A tryptophan on a helix is the most distinctive residue of this site on a TscA-family antitoxin, part of a type II toxin-antitoxin system from Mammaliicoccus. From there the site runs across more helical surface and a loop to a pair of strands. The binder is a nanobody, numbered sequentially along its chain rather than by an antibody scheme. Every structure and every effect on binding here is computed, not measured.

The target: MNGEERVILTEVVEILEAVVEDKRETYTLVTEFNGDKTFLKVDREKQLESSIEWAINHIEGNIDLGIKK

The starting nanobody: QVQLQESGGGLVQAGGSLRLSCAASGSVGEILLSDWDRQAPGKQRELVATIYSDGSTDYADSVKGRFTISRDNAKNTVYLQMNSLKPEDTAVYYCNALIKRAKGFSLDYWGQGTQVTVSS

Predicted complex (target, then binder):
């Protein structure tokens, strides 16, 4: 594993650990479209789902795993 | 790991001023949105002021013209300047910030609060 891959995976682990430990009922998500930001209050299920999707996309976007579905 | 730390609270006489600070530390990216809330004994938590990443602000009617929210992005710090303080402003003040942690990902954080007491 090269140094760039190690940085990406370390970032994913640190963020997912923070998400798991921050047990609340309400979170704020942000989305951006054409420079406009939208802020949404979401429950924990949506926060976890969003975090998992982000982690998958971050790994696949920066590390060539060769995974196809 | 991001932590928010409030400071600047204390005891002040009515008509006085205080400046609260909310400093973000750790792996801090851009602050996208930040709030100051307050809670007085026996009352519900109240939103006091909001600042957005574009610099726009909103205030509760009870503090308009007396309080100013601002930020210093280079220091990852949000401020609440409180002027013309009244005994009714006595409360624990909390900061909240939505902070960019990575490309496409943000988390919101809360501080533990700072006491403001306004005596007549």
């Amino acid at each position: 594993m090269n140094g760039e891959e190690r940085v990406i995976l370390t970032e994913v682990v640190e963020i997912l650990e923070a998400v798991v430990e921050d047990k609340r009922e309400t979170y704020t998500l942000v989305t951006e479209f054409n420079g406009d930001k939208t802020f949404l209050k979401v429950d924990r299920e949506k926060q976890l789902e969003s975090s998992i999707e982000w982690a998958i996309n971050h790994i696949e976007g920066n590390i060539d795993l060769g995974i196809k579905k | 790991q991001v932590q928010l730390q409030e400071s600047g609270g204390g005891l002040v006489q009515a008509g006085g001023s205080l400046r609260l600070s909310c400093a973000a530390s750790g792996s801090v990216g851009e602050i996208l949105l930040s709030d100051w809330d307050r809670q007085a004994p026996g009352k519900q938590r109240e939103l006091v002021a909001t600042i957005y990443s574009d610099g726009s602000t909103d205030y509760a009617d009870s503090v308009k013209g007396r309080f100013t929210i601002s930020r210093d992005n280079a220091k990852n710090t949000v401020y609440l300047q409180m002027n013309s303080l009244k005994p009714e402003d006595t409360a624990v003040y909390y900061c909240n910030a939505l902070i960019k942690r990575a490309k496409g990902f943000s988390l919101d954080y809360w501080g533990q609060g700072t006491q403001v007491t306004v005596s007549s």

In the starting model, the binder's CDR3 loop does most of the touching, reaching from the target's Trp54 and Ile15 to Arg24 and Thr28. CDR1 and CDR2 meet the strands at the target's Val30 and Phe39. Each mutant is built on the best design so far, the working design, and compared with it.

Would swapping the working design for the Asp108→Pro mutant improve our predicted hit against the target?

Prediction: No, a setback. In CDR3, Asp108 forms a salt bridge and a backbone hydrogen bond with the target's Arg24, and rests against Tyr27 and Thr28. The mutant cannot be placed with confidence. Proline removes the charge and constrains the backbone, and either could be responsible.

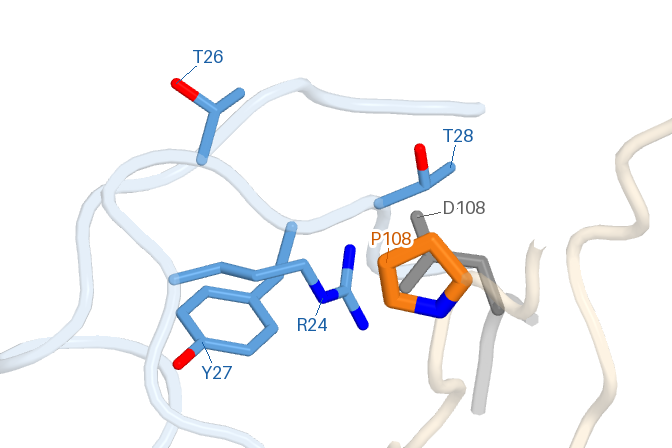
Asp108→Pro, laid onto the earlier design's pose near the target's Arg24, Tyr27 and Thr28, with the old side chain gray, the new one orange and target residues blue. Throughout, dashed lines are the polar contacts of just the one model drawn; the discussion ignores those that don't recur across predictions.

If Arg101→Tyr/Ser106→Asn were the only difference from the working design, would predicted binding stay the same?

Prediction: No, it would decrease. Both positions are in CDR3, where Arg101 lies against the target's Ile15 and Ser106 just grazes its Val30. The mutant has no reliable pose, and the cost cannot be assigned to either edit.

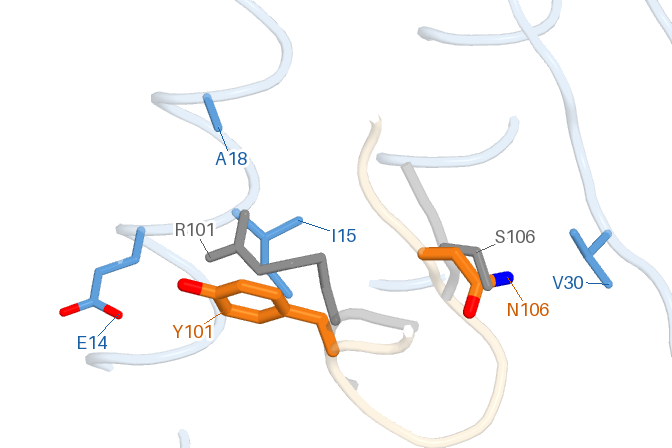
Arg101→Tyr/Ser106→Asn, with the target's Glu14, Ile15, Ala18 and Val30.

Is the Leu32→Asp mutant predicted to bind worse than the working design?

Prediction: No, it is better. This CDR1 position gives up a hydrophobic contact with the target's Val30 for a salt bridge to Lys37 and contact with Phe39. The binder's Glu30 also gains a salt bridge to that lysine, and its Ser53 a hydrogen bond. A negative charge seems well suited beside the lysine, and Asp32 is carried forward.

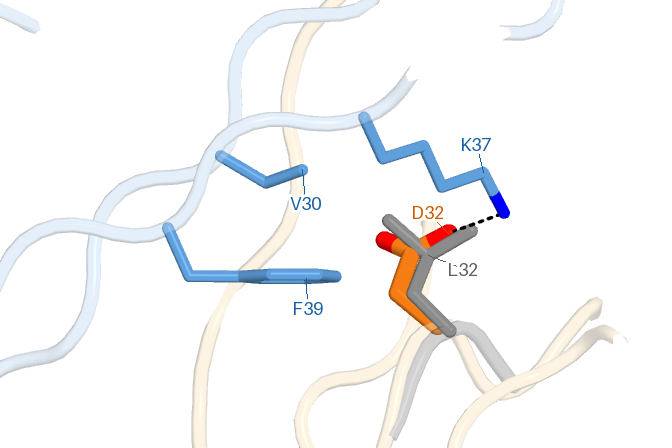
Leu32→Asp, with the target's Val30, Lys37 and Phe39.

Any predicted binding penalty from Lys103→Phe?

Prediction: None, and no bonus either. This CDR3 residue hydrogen-bonds to the target's Trp54 through its backbone, and phenylalanine does the same. Neither side chain engages the target, which probably explains the indifference. Lys103 stays.

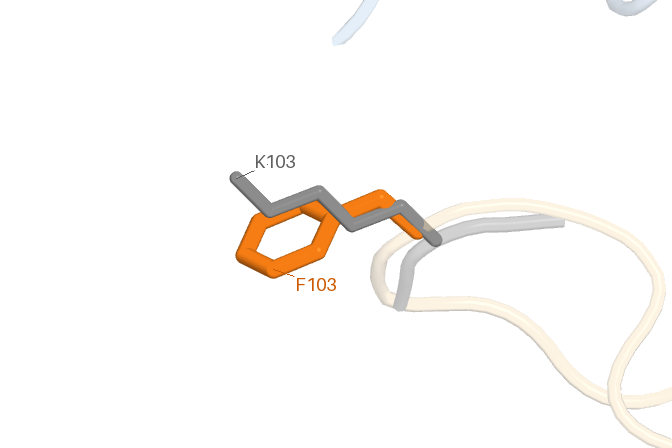
Lys103→Phe, with no target residue close enough to be drawn.

Judge the Leu33→Arg/Ser106→Trp mutant: does predicted binding drop?

Prediction: No, it climbs. In CDR1, Arg33 leans on the target's Phe39 as leucine did. In CDR3, where serine hardly reached the target's Val30, tryptophan spreads across Val30, Glu32 and Lys37. The binder's Glu30 and Ser53 lose their bonds to that lysine. The broad ring is a plausible source of the gain, but this mutant cannot separate the edits. Both join the working design.

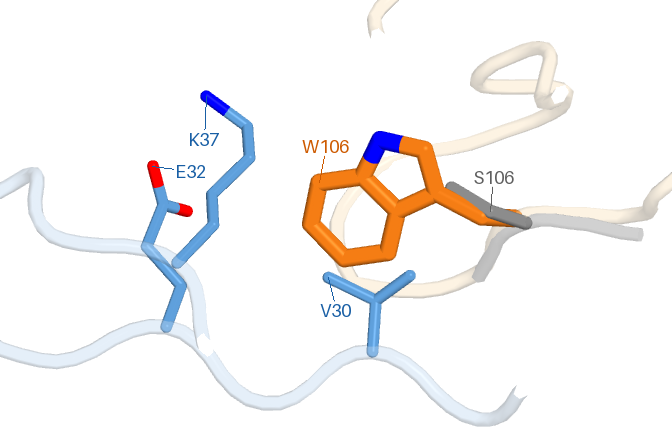
Ser106→Trp, with the target's Val30, Glu32 and Lys37.

Would moving to Arg101→Met/Phe105→Leu improve the predicted hit?

Prediction: No, a large setback. Met101 keeps arginine's contact with the target's Ile15. Further along CDR3, Phe105 sits among the target's Ile15, Val19, Ser51 and Trp54, whereas leucine reaches only Ile15 and Trp54. The binder's Leu107 picks up Val19. Poorer filling of this largely hydrophobic helical patch is a likely cause, though losing the arginine may matter too.

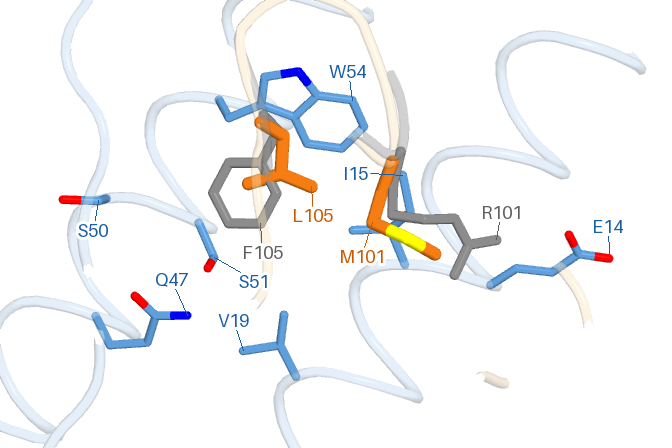
Arg101→Met/Phe105→Leu, with target residues including Ile15, Val19, Ser51 and Trp54.

With Trp106→Glu as the only change, would predicted binding remain the same?

Prediction: No, it would decrease sharply. Glutamate still touches the target's Val30 and forms a salt bridge with Lys37, while the binder's Leu107 gains contact with the target's Val19. But the contact with the target's Glu32 goes. A charge pair apparently cannot replace the ring's broad cover, and that nearby target glutamate may repel another acid.

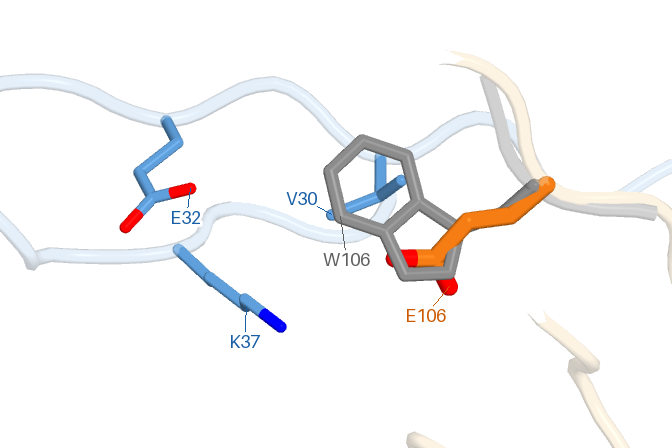
Trp106→Glu, with the target's Val30, Glu32 and Lys37.

Is Trp106→Phe modelled as worse at binding than the working design?

Prediction: Yes, it is worse. The smaller ring covers the target's Val30 and Lys37 but misses Glu32. Elsewhere, the binder's Ala102, Leu107 and Asp108 gain contact with the target's Glu11, Val19 and Tyr27, respectively, without making up the difference. The loss is milder than with glutamate, suggesting that an aromatic face helps and a larger one helps more.

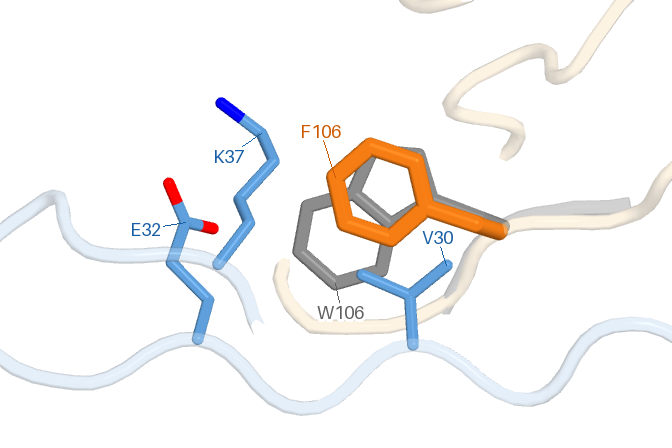
Trp106→Phe, with the target's Val30, Glu32 and Lys37.

Does Lys103→Pro carry a predicted binding penalty?

Prediction: None, and no bonus either. The backbone hydrogen bond to the target's Trp54 survives, presumably through the carbonyl, since proline has no amide hydrogen to donate. Added contact with the target's His58 makes no clear difference. The working design keeps lysine.

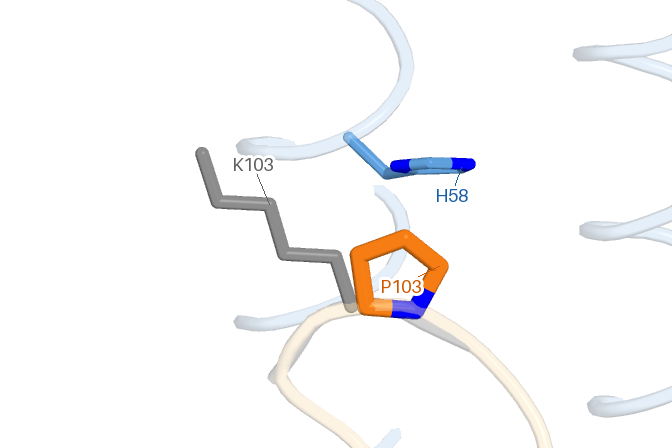
Lys103→Pro, with the target's His58.

Judge Ala102→Thr: does computed binding fall?

Prediction: Yes, it drops steeply. Threonine touches the target's Trp54 as alanine does, but the neighbouring binder residue, Lys103, loses its backbone hydrogen bond to that tryptophan. The binder's Arg33 and Tyr52 also leave the target's Phe39. The branched side chain may be too bulky for this CDR3 position, shifting the nanobody enough to disturb distant contacts.

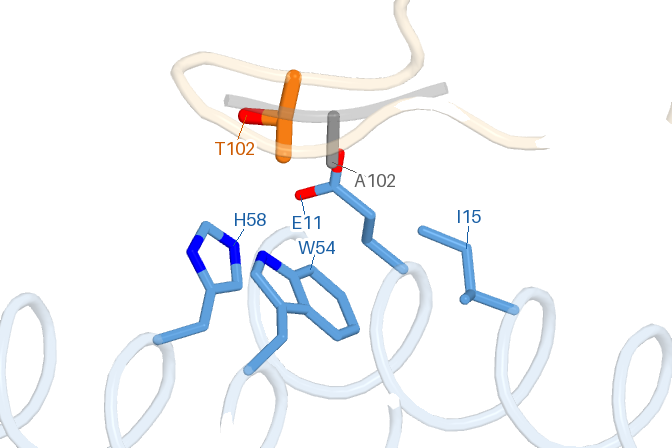
Ala102→Thr, with the target's Glu11, Ile15, Trp54 and His58.

Would trading the working design for Arg33→Met improve predicted binding?

Prediction: No, a setback. Both side chains rest on the target's Phe39, so the contacts don't explain the loss. Arginine's positive charge might suit an aromatic ring, or this acidic target as a whole, but that is conjecture.

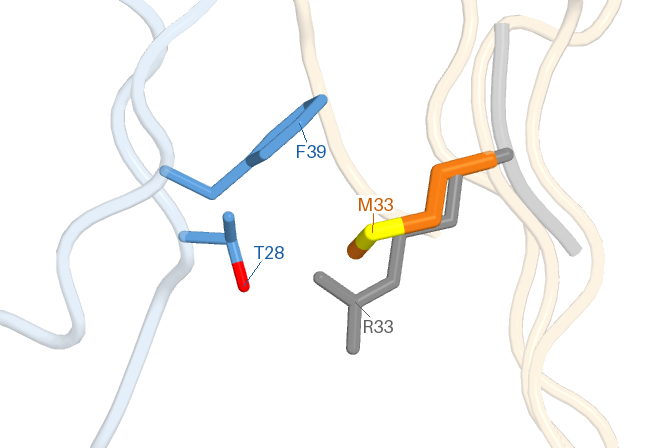
Arg33→Met, with the target's Thr28 and Phe39.

If Tyr52→Ile were the only difference, would modelled binding be unchanged?

Prediction: Yes, it would remain about the same. In CDR2, tyrosine lies against the target's Phe39, while isoleucine makes no consistent contact with the target. That aromatic pairing seems to contribute little. With nothing gained, Tyr52 stays.

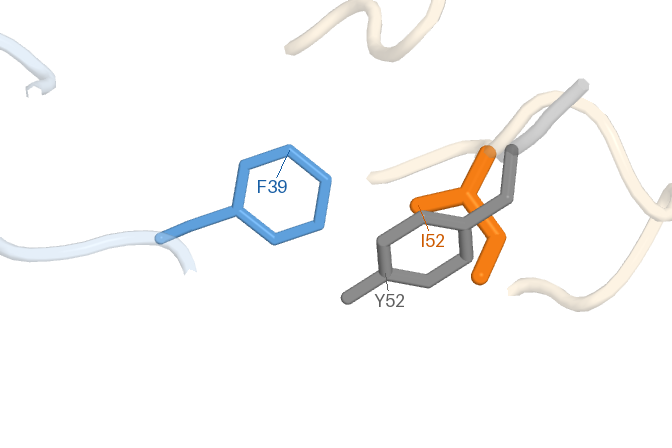
Tyr52→Ile, with the target's Phe39.

Is the Trp106→Leu mutant expected to bind worse than the working design?

Prediction: Yes, far worse. Where tryptophan spans the target's Val30, Glu32 and Lys37, leucine leaves the complex without a dependable pose. Taken with the glutamate and phenylalanine results, this suggests that hydrophobicity alone is not enough and that the strands favor a wide, flat ring.

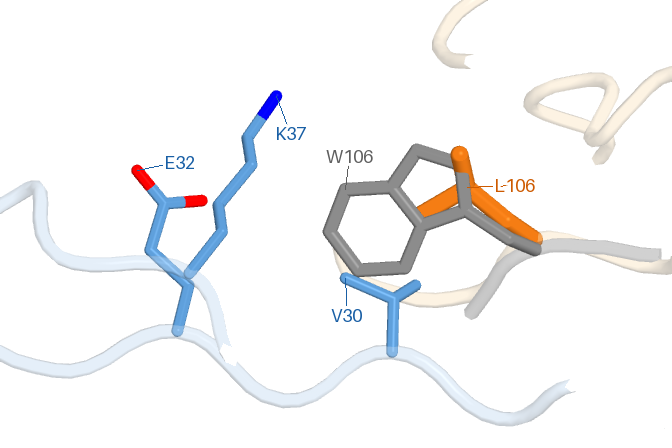
Trp106→Leu, with the target's Val30, Glu32 and Lys37.

Any computed penalty from Tyr52→Val/Ala102→Thr?

Prediction: Yes, a large one. Val52 has no lasting contact in place of tyrosine's with the target's Phe39. Thr102 touches the target's Trp54 and adds a hydrogen bond to Glu11, yet the binder's Lys103 again loses its backbone bond to the tryptophan. Threonine is the likelier culprit, since it is similarly costly alone, although valine has not been isolated.

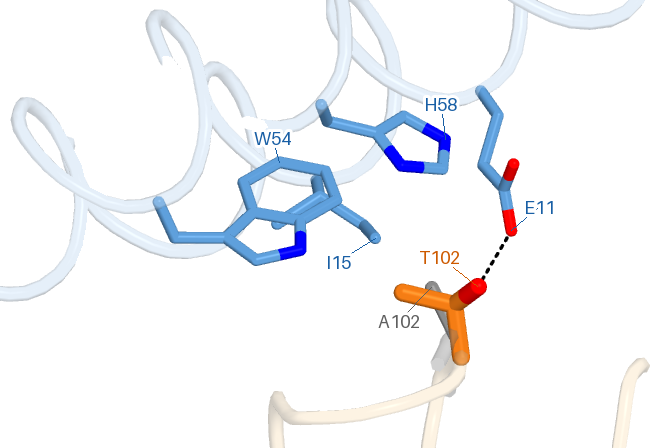
Ala102→Thr, with the target's Glu11, Ile15, Trp54 and His58.

Judge the Leu98→Val mutant: does predicted binding go down?

Prediction: No, it climbs a long way. Near the base of CDR3, leucine touches the target's Thr28, Val30 and Phe39, and the shorter valine keeps only Thr28 and Phe39. Meanwhile, the binder's Asp108 gains contact with the target's Tyr27 and a hydrogen bond to Thr28. Trimming the side chain may let the loop settle more snugly against the strand. Val98 enters the working design.

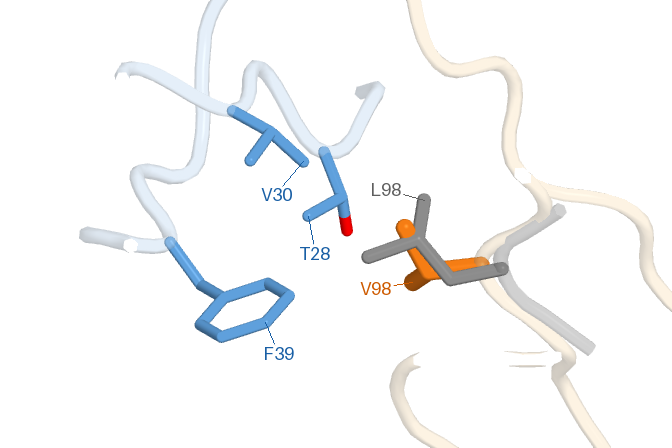
Leu98→Val, with the target's Thr28, Val30 and Phe39.

Would switching to Asp108→Gln improve our predicted hit?

Prediction: No, a setback. Glutamine preserves the hydrogen bonds to the target's Thr28, including the one to its backbone. It loses the salt bridge and backbone hydrogen bond with the target's Arg24, along with the close packing against Tyr27 and Thr28. As with proline, the result fits a preference for a short, negatively charged side chain beside the arginine.

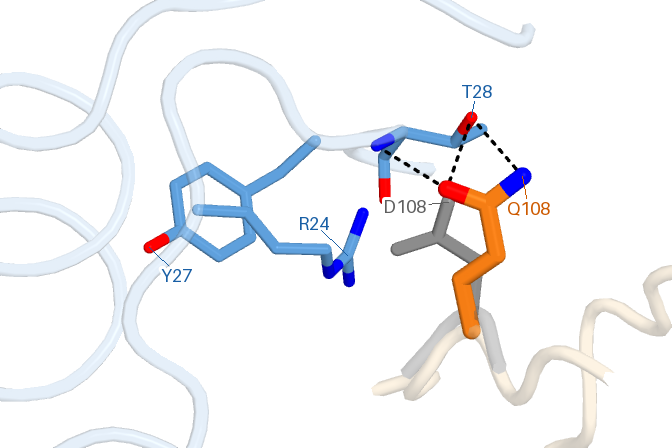
Asp108→Gln, with the target's Arg24, Tyr27 and Thr28.

If Asp32→Leu were the only change, would predicted binding stay the same?

Prediction: No, it would decrease. By now Asp32 simply rests against the target's Lys37, without its earlier salt bridge. The restored leucine touches more, meeting the target's Val30, Lys37 and Phe39, and the binder's Leu107 gains the target's Val19. Extra contact evidently does not settle the matter. Aspartate may still benefit from a looser attraction to the lysine.

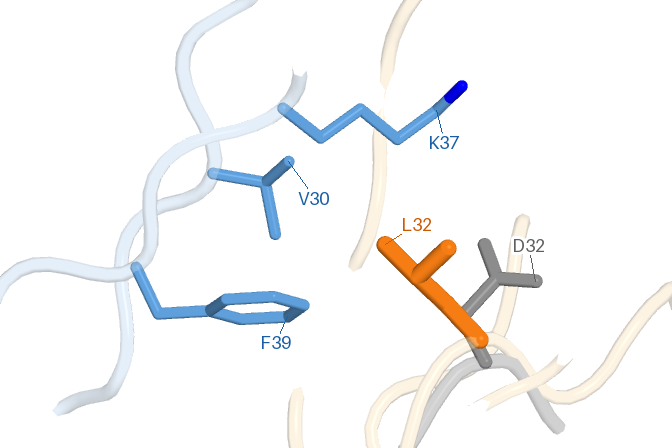
Asp32→Leu, with the target's Val30, Lys37 and Phe39.

Is Asp32→Leu/Val98→Leu predicted to bind worse than the working design?

Prediction: Yes, far worse. Leu32 again meets the target's Val30, Lys37 and Phe39, and Leu98 regains Val30. However, the binder's Trp106 loses the target's Glu32, and its Asp108 loses the Tyr27 contact and a hydrogen bond to Thr28. The drop exceeds that from Asp32→Leu alone, supporting the idea that leucine at 98 crowds the interface.

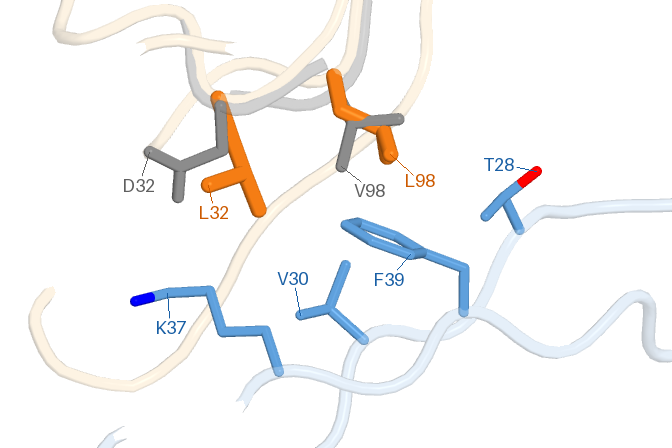
Asp32→Leu/Val98→Leu, with the target's Thr28, Val30, Lys37 and Phe39.

Any predicted penalty from Leu107→Gly?

Prediction: Yes, a large one. This CDR3 leucine only brushes the target's Ala18, Val19 and Gln47, and glycine makes no stable contact. The binder's Asp108 also loses a hydrogen bond to the target's Thr28. Such light contacts hardly explain so big a loss. Leucine may help hold the loop in shape, whereas glycine would loosen it.

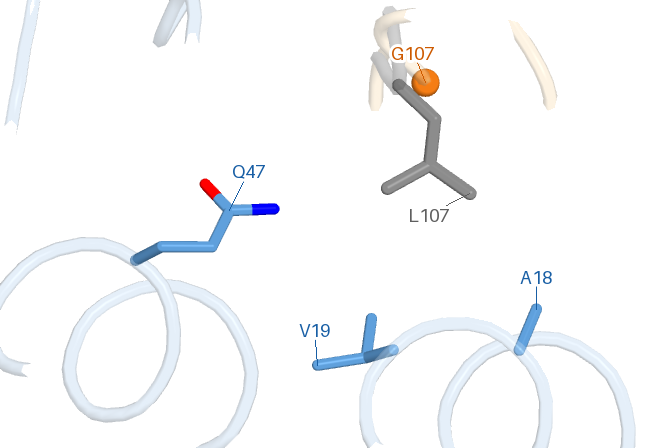
Leu107→Gly, with the target's Ala18, Val19 and Gln47.

The best design overall carries Leu32→Asp/Leu33→Arg/Leu98→Val/Ser106→Trp. It is predicted to bind far better than the starting nanobody, and its interface is modelled with confidence.

Its sequence: QVQLQESGGGLVQAGGSLRLSCAASGSVGEIDRSDWDRQAPGKQRELVATIYSDGSTDYADSVKGRFTISRDNAKNTVYLQMNSLKPEDTAVYYCNAVIKRAKGFWLDYWGQGTQVTVSS

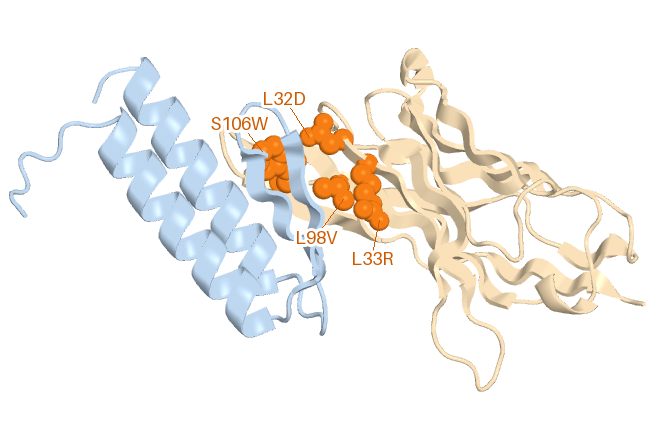
The whole final complex, with the target pale blue, the binder pale orange and the side chains that differ from the start as orange spheres.

So what does this target want? The predictions favor an interface carried mainly by CDR3. On the strands, they favor a broad aromatic at binder position 106, with tryptophan the best tried, covering the target's Val30, Glu32 and Lys37. They also favor a compact valine at 98 against the target's Thr28 and Phe39, and aspartate at 108 to link its Arg24 and Thr28.

On the helices, the predictions favor a small alanine at binder position 102, with the backbone of 103 bonded to the target's Trp54. The binder's Arg101 and Phe105 are worth keeping against the target's Ile15 and the surrounding patch, though neither was changed alone. In CDR1, the preference is for aspartate at 32, near the target's Lys37, and arginine at 33, on its Phe39. The side chain at binder position 103 looks flexible in choice, and 52 tolerates isoleucine.

The predictions argue against extra bulk at 98 or 102, a smaller or non-aromatic side chain at 106, losing the acid at 32 or 108, and glycine at 107. They also warn against judging an edit by its own new contacts, since several mutants gain some and still fare worse.